User: The target is the DUF5666 domain-containing protein from Desulfovibrio sp. An276.

Target sequence: MPACAFFPSAFLRVSSLLRKGLCGGFLCAFLSAAPSAQAAQPAPLPGQPGSDESVEVWSGSILSATFRVGMCTKADGSLRGVFLLTHKSGETDVYHLYGSVKDLNFEARHASGHVIWGDLSDPGTVRGKMRIKRGMKFSFEGKRQYNARVSADCTPLP

Starting binder: NDEEGRRAIRNLQILAQRLWQVFQRKAAEAGGDPEEIERAAQEFERRLKQAYRAIARQLTDPEERARLKEIYEDQLESVREYVEELKRDSQ

A model of the two together, with the target as the first chain:
């Protein structure tokens, strides 16, 4: 049931912080996207992004949650990615992102209107911001891992 | 540079999220009234400033203080952008 049904829920939920509040919408519905709603057309072969893509996996924390992000970038700078956000409860939200990299800066957007952008000038670290559509802006920082595996849809693998 | 600065940033962003939920509820209850929306936004800003100042006083590293200030300013910008969106929606 979408958080908006009854209420949330401004953005996709930091669920543990919202137990008394509305079912906030921020980190959930759209989120929720059940995108994992894998409704999706599953990738044919895991760990095999396009032959012209470079791959990174980012990991870190934002608020009370942790994240892992697969980022697949073509030589022309176009970027696709999958952002996995794992809450304290263990529940994981999945966001498919599309965007670009230019001059060591990235920007990517989720279909619901959420955006991430940031700086890749440090080869070991990503520093970025996330704006929830009609919501707050958060800063995040993560470690960049090269040679990491992703599925064909760019979902980070263990 | 260290865990103290990262913890301060995390704490400020968690507090900002809580304040934002209150702001959004009050803005929704305003029913499009621009004075009520502005009052709710100003209350968010006032409380966020108090939290920011309390957390910043406990940091000794100037670089960590500068990063915390950036986080605080991001939240001020967020509320102003949201208020502008609400004004456009009411036209």
């Amino acid at each position: 049931m979408p958080a908006c049904a009854f209420f949330p829920s401004a953005f996709l939920r930091v669920s543990s912080l919202l137990r008394k509040g509305l079912c906030g919408g921020f980190l959930c519905a759209f989120l929720s996207a059940a995108p994992s709603a894998q409704a999706a057309q599953p990738a044919p072969l895991p760990g095999q992004p396009g032959s012209d893509e470079s791959v990174e996996v980012w990991s870190g924390s934002i608020l009370s949650a942790t994240f892992r992000v697969g980022m697949c970038t073509k030589a022309d700078g176009s970027l696709r990615g999958v952002f996995l956000l794992t809450h304290k409860s263990g529940e994981t939200d999945v966001y498919h992102l599309y965007g670009s990299v230019k001059d060591l800066n990235f920007e990517a957007r989720h279909a619901s209107g959420h955006v991430i952008w940031g700086d890749l000038s440090d080869p070991g670290t990503v520093r970025g911001k996330m704006r929830i559509k009609r919501g707050m802006k958060f800063s995040f920082e993560g470690k960049r891992q090269y040679n990491a595996r992703v599925s064909a849809d760019c979902t980070p693998l263990p | 540079n260290d865990e103290e600065g990262r913890r301060a940033i995390r704490n400020l962003q968690i507090l900002a999220q809580r304040l934002w939920q209150v702001f959004q509820r009050k803005a929704a209850e305003a029913g499009g009234d621009p004075e009520e929306i502005e009052r709710a936004a100003q209350e968010f800003e006032r409380r966020l400033k108090q939290a920011y100042r309390a957390i910043a006083r406990q940091l000794t590293d100037p670089e960590e203080r500068a990063r915390l200030k950036e986080i605080y300013e991001d939240q001020l910008e967020s509320v102003r952008e949201y208020v502008e969106e609400l004004k456009r929606d009411s036209q």

All structures and binding outcomes here come from computation rather than experiment.

What happens in the first step, which mutates the binder's glutamine 24 to lysine and glutamine 50 to lysine?

Expert: Gln24, in helix 1, grazes the target's Arg134, while Gln50, in helix 2, makes no lasting contact. The modelled interaction gets stronger, and both mutations are kept. The binder shifts, but neither lysine steadily touches the target, so the contacts don't explain the gain.

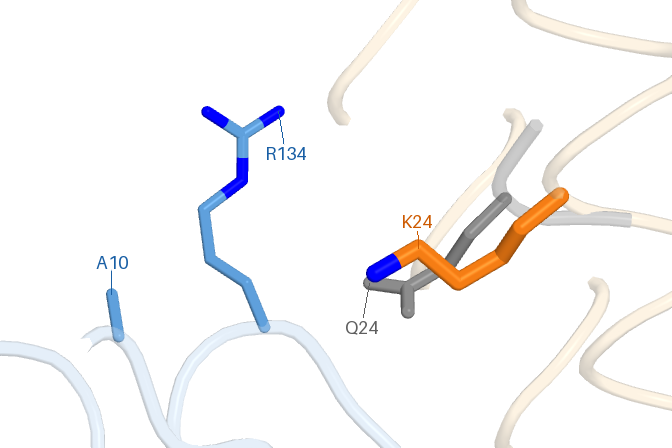
Glutamine 24 to lysine near the target's Ala10 and Arg134, with the old side chain gray, the new one orange and target residues blue. Each close-up shows one of several predicted models, with close polar atoms joined by dashes; a bond that most other predictions lack is treated as absent in the text.

User: What about glutamate 77 to glutamine with glutamate 81 to phenylalanine?

Expert: These helix 3 residues form salt bridges with the target's Lys137 and Arg131, respectively. Predicted affinity falls sharply, and no reliable pose emerges. Removing negative charge opposite a basic surface may contribute, but the mutations can't be judged separately.

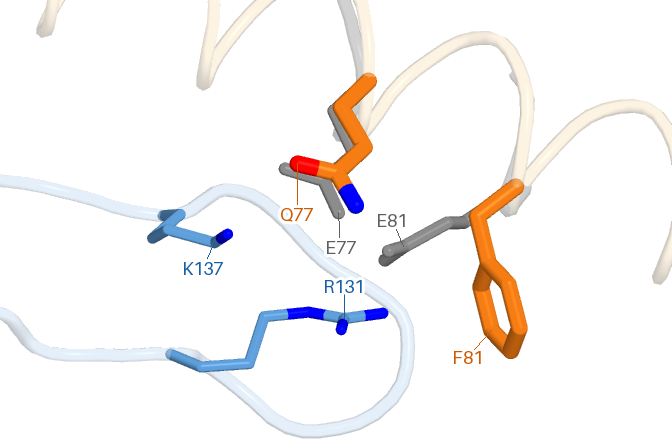
Glutamate 77 to glutamine and glutamate 81 to phenylalanine, overlaid on the earlier pose by the target's Arg131 and Lys137.

User: And glutamate 81 to arginine alone?

Expert: Glu81 pairs with the target's Arg131. This variant is predicted to bind far more weakly. It sits differently, with Arg81 making no steady contact, perhaps because the two arginines repel.

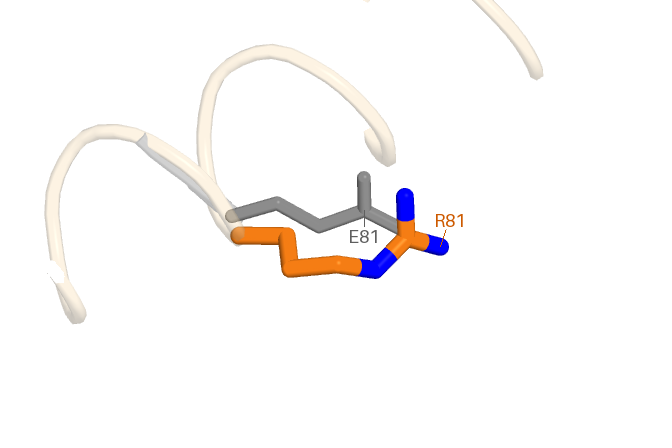
Glutamate 81 to arginine, with the old binder overlaid on the new pose and no target residue close enough to draw.

User: How does aspartate 74 to asparagine fare with leucine 86 to valine?

Expert: In helix 3, Asp74 forms salt bridges with the target's Lys129 and Lys137, and Leu86 brushes its Arg134. The pair is expected to reduce affinity greatly, and the binder's placement becomes uncertain. I suspect the lost charge, though this step doesn't isolate it.

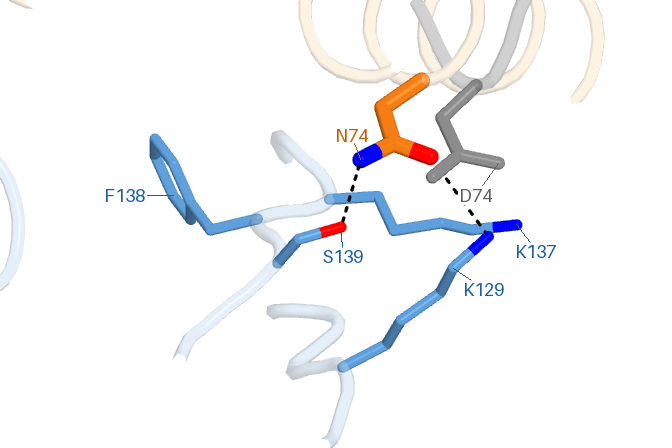
Aspartate 74 to asparagine beside the target's Lys129, Lys137, Phe138 and Ser139.

User: What does glutamate 70 to arginine do?

Expert: Glu70, also in helix 3, rests against the target's Lys129 and forms a salt bridge with it. The modelled interaction gets much weaker, with no dependable pose. Reversing the charge probably turns attraction into repulsion.

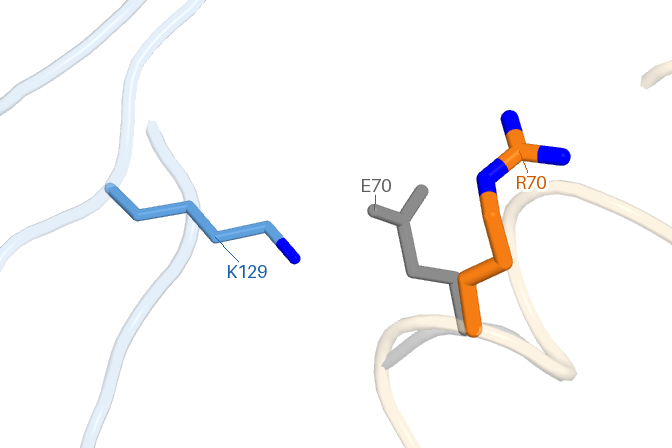
Glutamate 70 to arginine, overlaid on the earlier pose by the target's Lys129.

User: What about aspartate 74 to asparagine by itself?

Expert: Asp74 links the target's Lys129 and Lys137. The design is predicted to bind far worse and finds no convincing placement. Asparagine is similar in size but neutral, which suggests the charge matters. This mutation alone could account for the loss seen alongside Val86.

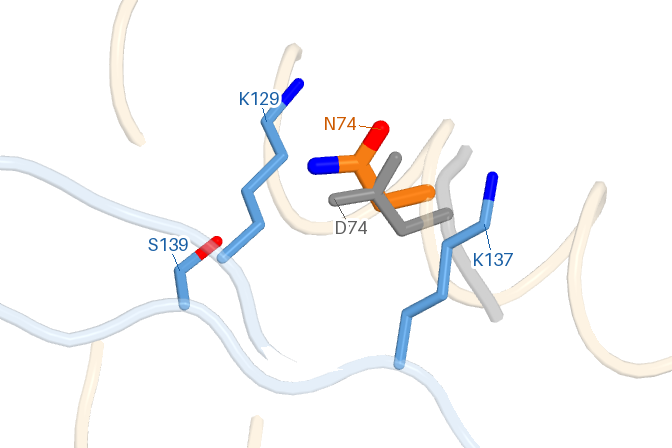
Aspartate 74 to asparagine near the target's Lys129, Lys137 and Ser139.

User: And aspartate 74 to tyrosine with glutamate 77 to serine?

Expert: Both original residues pair with the target's Lys137, and Asp74 also with its Lys129. Predicted affinity falls steeply, leaving the pose unresolved. Neither replacement can form a salt bridge, so those lysines probably go uncompensated.

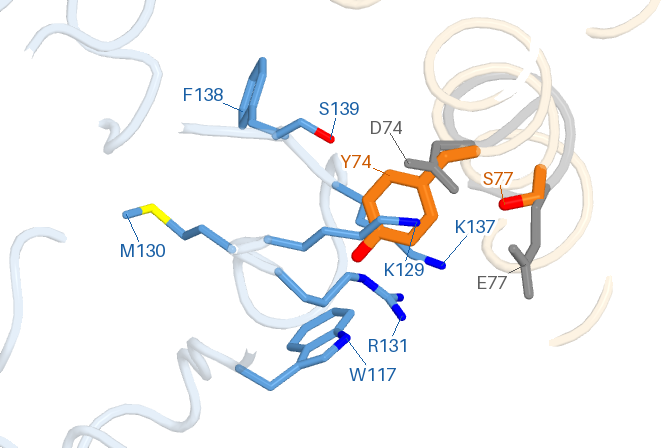
Aspartate 74 to tyrosine and glutamate 77 to serine, overlaid on the earlier pose near the target's Lys129, Arg131 and Lys137.

User: How about isoleucine 71 to leucine with serine 78 to aspartate?

Expert: In helix 3, Ile71 lies against the target's Ser139, and Ser78 hydrogen-bonds to the backbone of its Lys137. Much weaker binding is predicted, without a trustworthy pose. Aspartate may fit poorly so close to the backbone, but leucine's different branching could also be responsible.

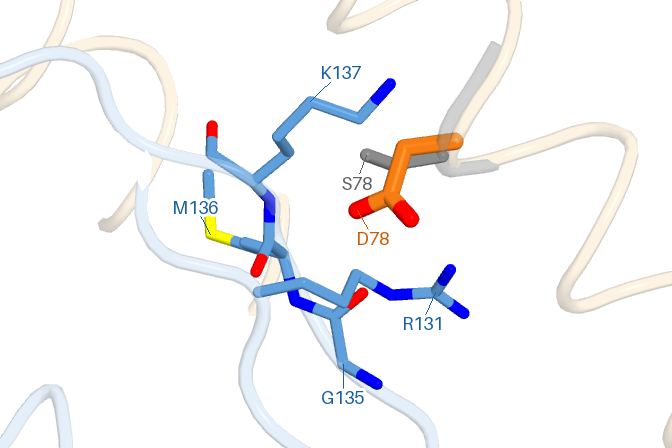
Serine 78 to aspartate, overlaid on the earlier pose by the target's Gly135, Met136 and Lys137.

User: What comes of aspartate 74 to glutamine with leucine 86 to isoleucine?

Expert: Asp74 holds the target's Lys129 and Lys137, while Leu86 only skims its Arg134. The modelled interaction gets far weaker, and no clear arrangement emerges. That fits a preference for negative charge at 74, although Ile86 may contribute.

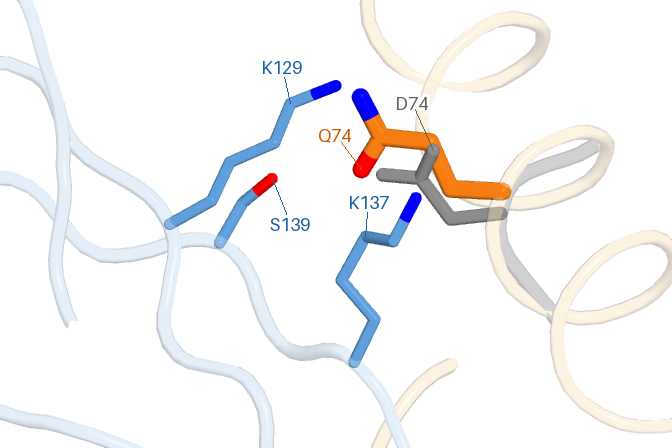
Aspartate 74 to glutamine, overlaid on the earlier pose near the target's Lys129, Lys137 and Ser139.

User: And arginine 10 to histidine with aspartate 74 to valine?

Expert: Arg10, in helix 1, hydrogen-bonds to the backbone of the target's Leu63, and Asp74 pairs with the same lysines. This design is predicted to bind worse. His10 leans on Leu63, and Val74 touches the lysines without salt bridges. The binder's Glu81 now pairs with the target's Lys137, and its Gln75 and Ser78 meet the target's Met136, though Gln75 loses its backbone hydrogen bond. These adjustments may explain why the loss is milder than with other replacements at 74. The best design so far still carries only Lys24 and Lys50.

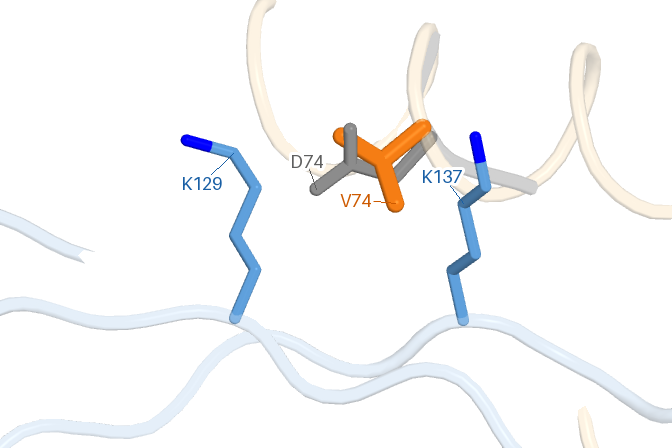
Aspartate 74 to valine by the target's Lys129 and Lys137, with the old binder overlaid on the new pose.

User: What does glutamine 17 to tyrosine do?

Expert: Gln17, in helix 1, sits against the target's Met136. Predicted affinity rises, and Tyr17 is carried forward. The binder shifts, and the ring contacts the target's Phe7, Pro8, Leu63 and Met136. Engaging more of this nonpolar patch may help, as may the adjusted pose.

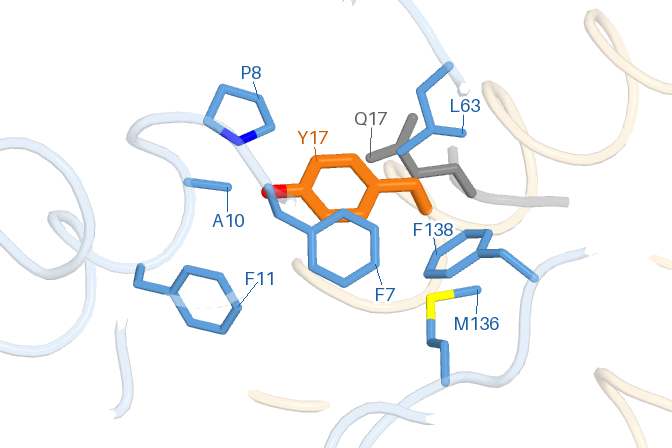
Glutamine 17 to tyrosine among the target's Phe7, Pro8, Leu63 and Met136.

User: What about arginine 10 to threonine with glutamate 85 to lysine?

Expert: Arg10 bonds to the target's Leu63 backbone, and Glu85, in helix 3, forms a salt bridge with its Arg134. The mutations are expected to reduce affinity. In a shifted pose, both new residues only graze those partners, and the binder's Asp89 also loses its bridge to Arg134. Lys85 may repel that arginine, though Thr10 could share the blame.

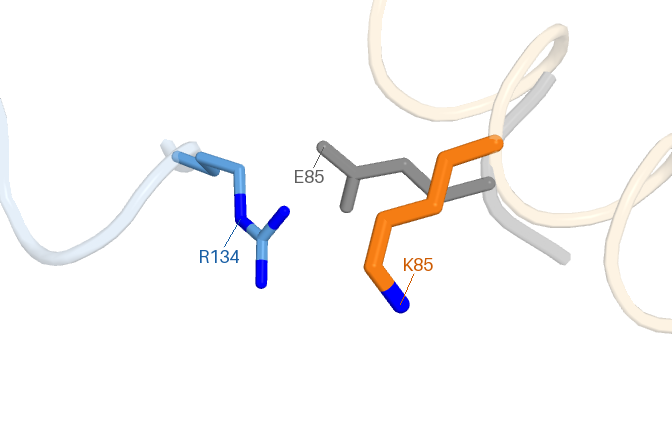
Glutamate 85 to lysine beside the target's Arg134.

User: And glutamine 21 to isoleucine with glutamine 75 to methionine?

Expert: Gln21, in helix 1, has no stable target contact, while Gln75, in helix 3, hydrogen-bonds to the target's Lys137 backbone. The variant is predicted to bind more weakly. Ile21 makes no lasting contact either, and Met75 and the binder's Ala16 meet the target's Met136. As the binder shifts, its Tyr17 leaves Met136, its Arg10 loses the Leu63 bond and its Asp74 loses the Lys137 bridge. That wider disturbance may outweigh the new packing.

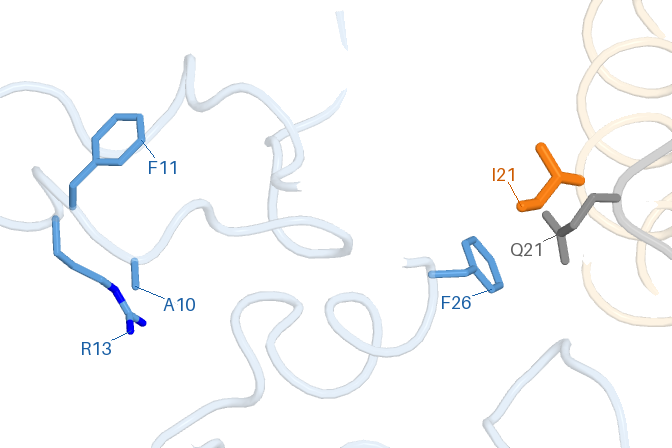
Glutamine 21 to isoleucine near the target's Ala10, Phe11, Arg13 and Phe26.

User: How does tyrosine 17 to asparagine compare?

Expert: Tyr17 covers the target's Phe7, Pro8, Leu63 and Met136. Predicted affinity is about unchanged, and tyrosine stays. With the binder repositioned, Asn17 touches the target's Leu63 and Phe138. The binder's Gln75 gains contact with Met136, while its Arg10 loses the Leu63 bond. Apparently the ring is dispensable when other contacts compensate.

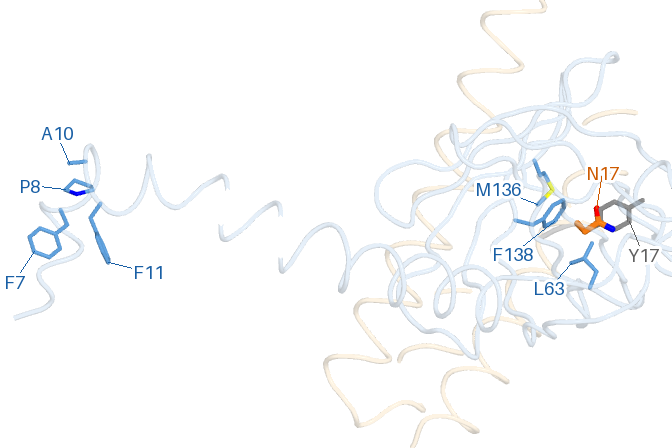
Tyrosine 17 to asparagine near the target's Phe7, Pro8, Leu63, Met136 and Phe138.

User: What about alanine 16 to glycine with glutamate 81 to leucine?

Expert: Ala16, in helix 1, brushes the target's Met136, and Glu81 pairs with its Arg131. The design is predicted to bind more tightly and becomes the best design so far. Gly16 and Leu81 only graze those partners. The binder's Gln75 now lies against Met136, while it and Arg10 lose their hydrogen bonds to the target's backbone. The contacts don't clearly explain the gain, and neither mutation can take sole credit, but the salt bridge at 81 appears expendable.

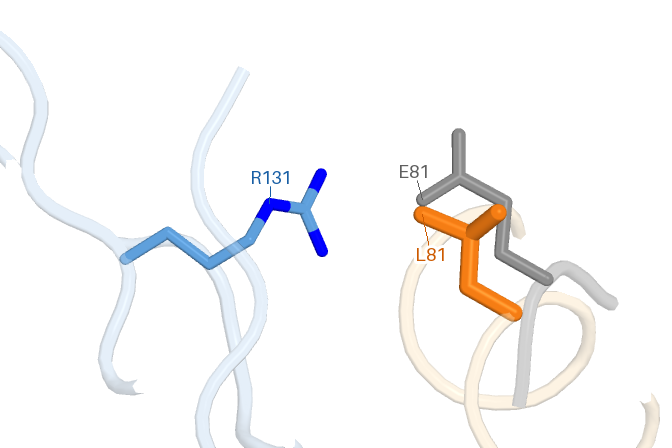
Glutamate 81 to leucine beside the target's Arg131.

User: And tyrosine 17 to valine with glutamate 85 to tyrosine?

Expert: Tyr17 now hydrogen-bonds to the target's Pro8 backbone and contacts its Pro8, Leu63, Met136 and Phe138. Glu85 pairs with the target's Arg134. The modelled interaction gets weaker, so neither mutation is kept. In the shifted pose, Val17 retains only Leu63 and Phe138. Tyr85 rests against Arg134 and hydrogen-bonds to it, but the salt bridges from 85 and the binder's Asp89 disappear. Since asparagine is tolerated at 17, those lost bridges are a plausible cause, though valine may also hurt.

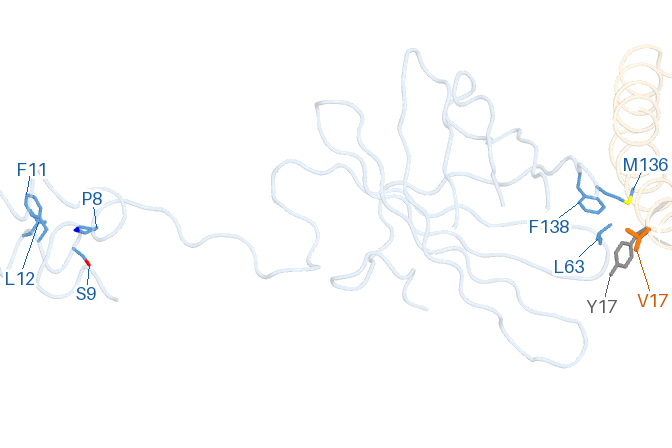
Tyrosine 17 to valine near the target's Pro8, Leu63, Met136 and Phe138.

User: Which design comes out best, and what does this target want?

Expert: The best carries Gly16, Tyr17, Lys24, Lys50 and Leu81. It is predicted to bind far better than the start, with a confidently modelled interface.

Final binder: NDEEGRRAIRNLQILGYRLWQVFKRKAAEAGGDPEEIERAAQEFERRLKKAYRAIARQLTDPEERARLKEIYEDQLESVRLYVEELKRDSQ

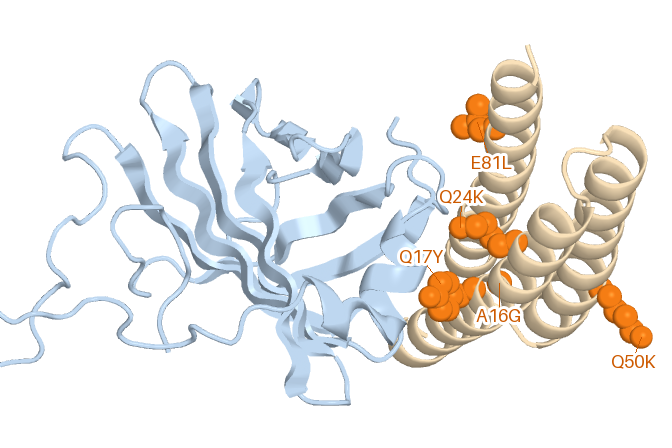
The final complex, with the target pale blue, the binder pale orange and side chains that differ from the start as orange spheres.

The predictions favor an acidic face on the binder's helix 3. Glu70 and Asp74 have the clearest support, both pairing with the target's Lys129 and Asp74 also with its Lys137. Glu77 meets the target's Arg131 and Lys137, and Glu85 and Asp89 its Arg134, though none of these is tested alone. Small, polar Ser78 bonds to the target's Lys137 backbone, and Tyr82 rests on its Arg134.

Helix 1 mainly supplies packing: Ile14 on the target's Leu63, Trp20 on its Gly135 and Met136, and Gln13 on its Phe138, with a hydrogen bond to its Ser139 backbone. The binder's Arg6 adds a salt bridge to the target's Glu141. At 17, facing the nonpolar patch, the predictions favor tyrosine over glutamine, with asparagine about as good as tyrosine.

They disfavor neutralizing Asp74 and placing positive charge at 70, 81 or probably 85, although 81 can be neutral, as leucine is alongside Gly16.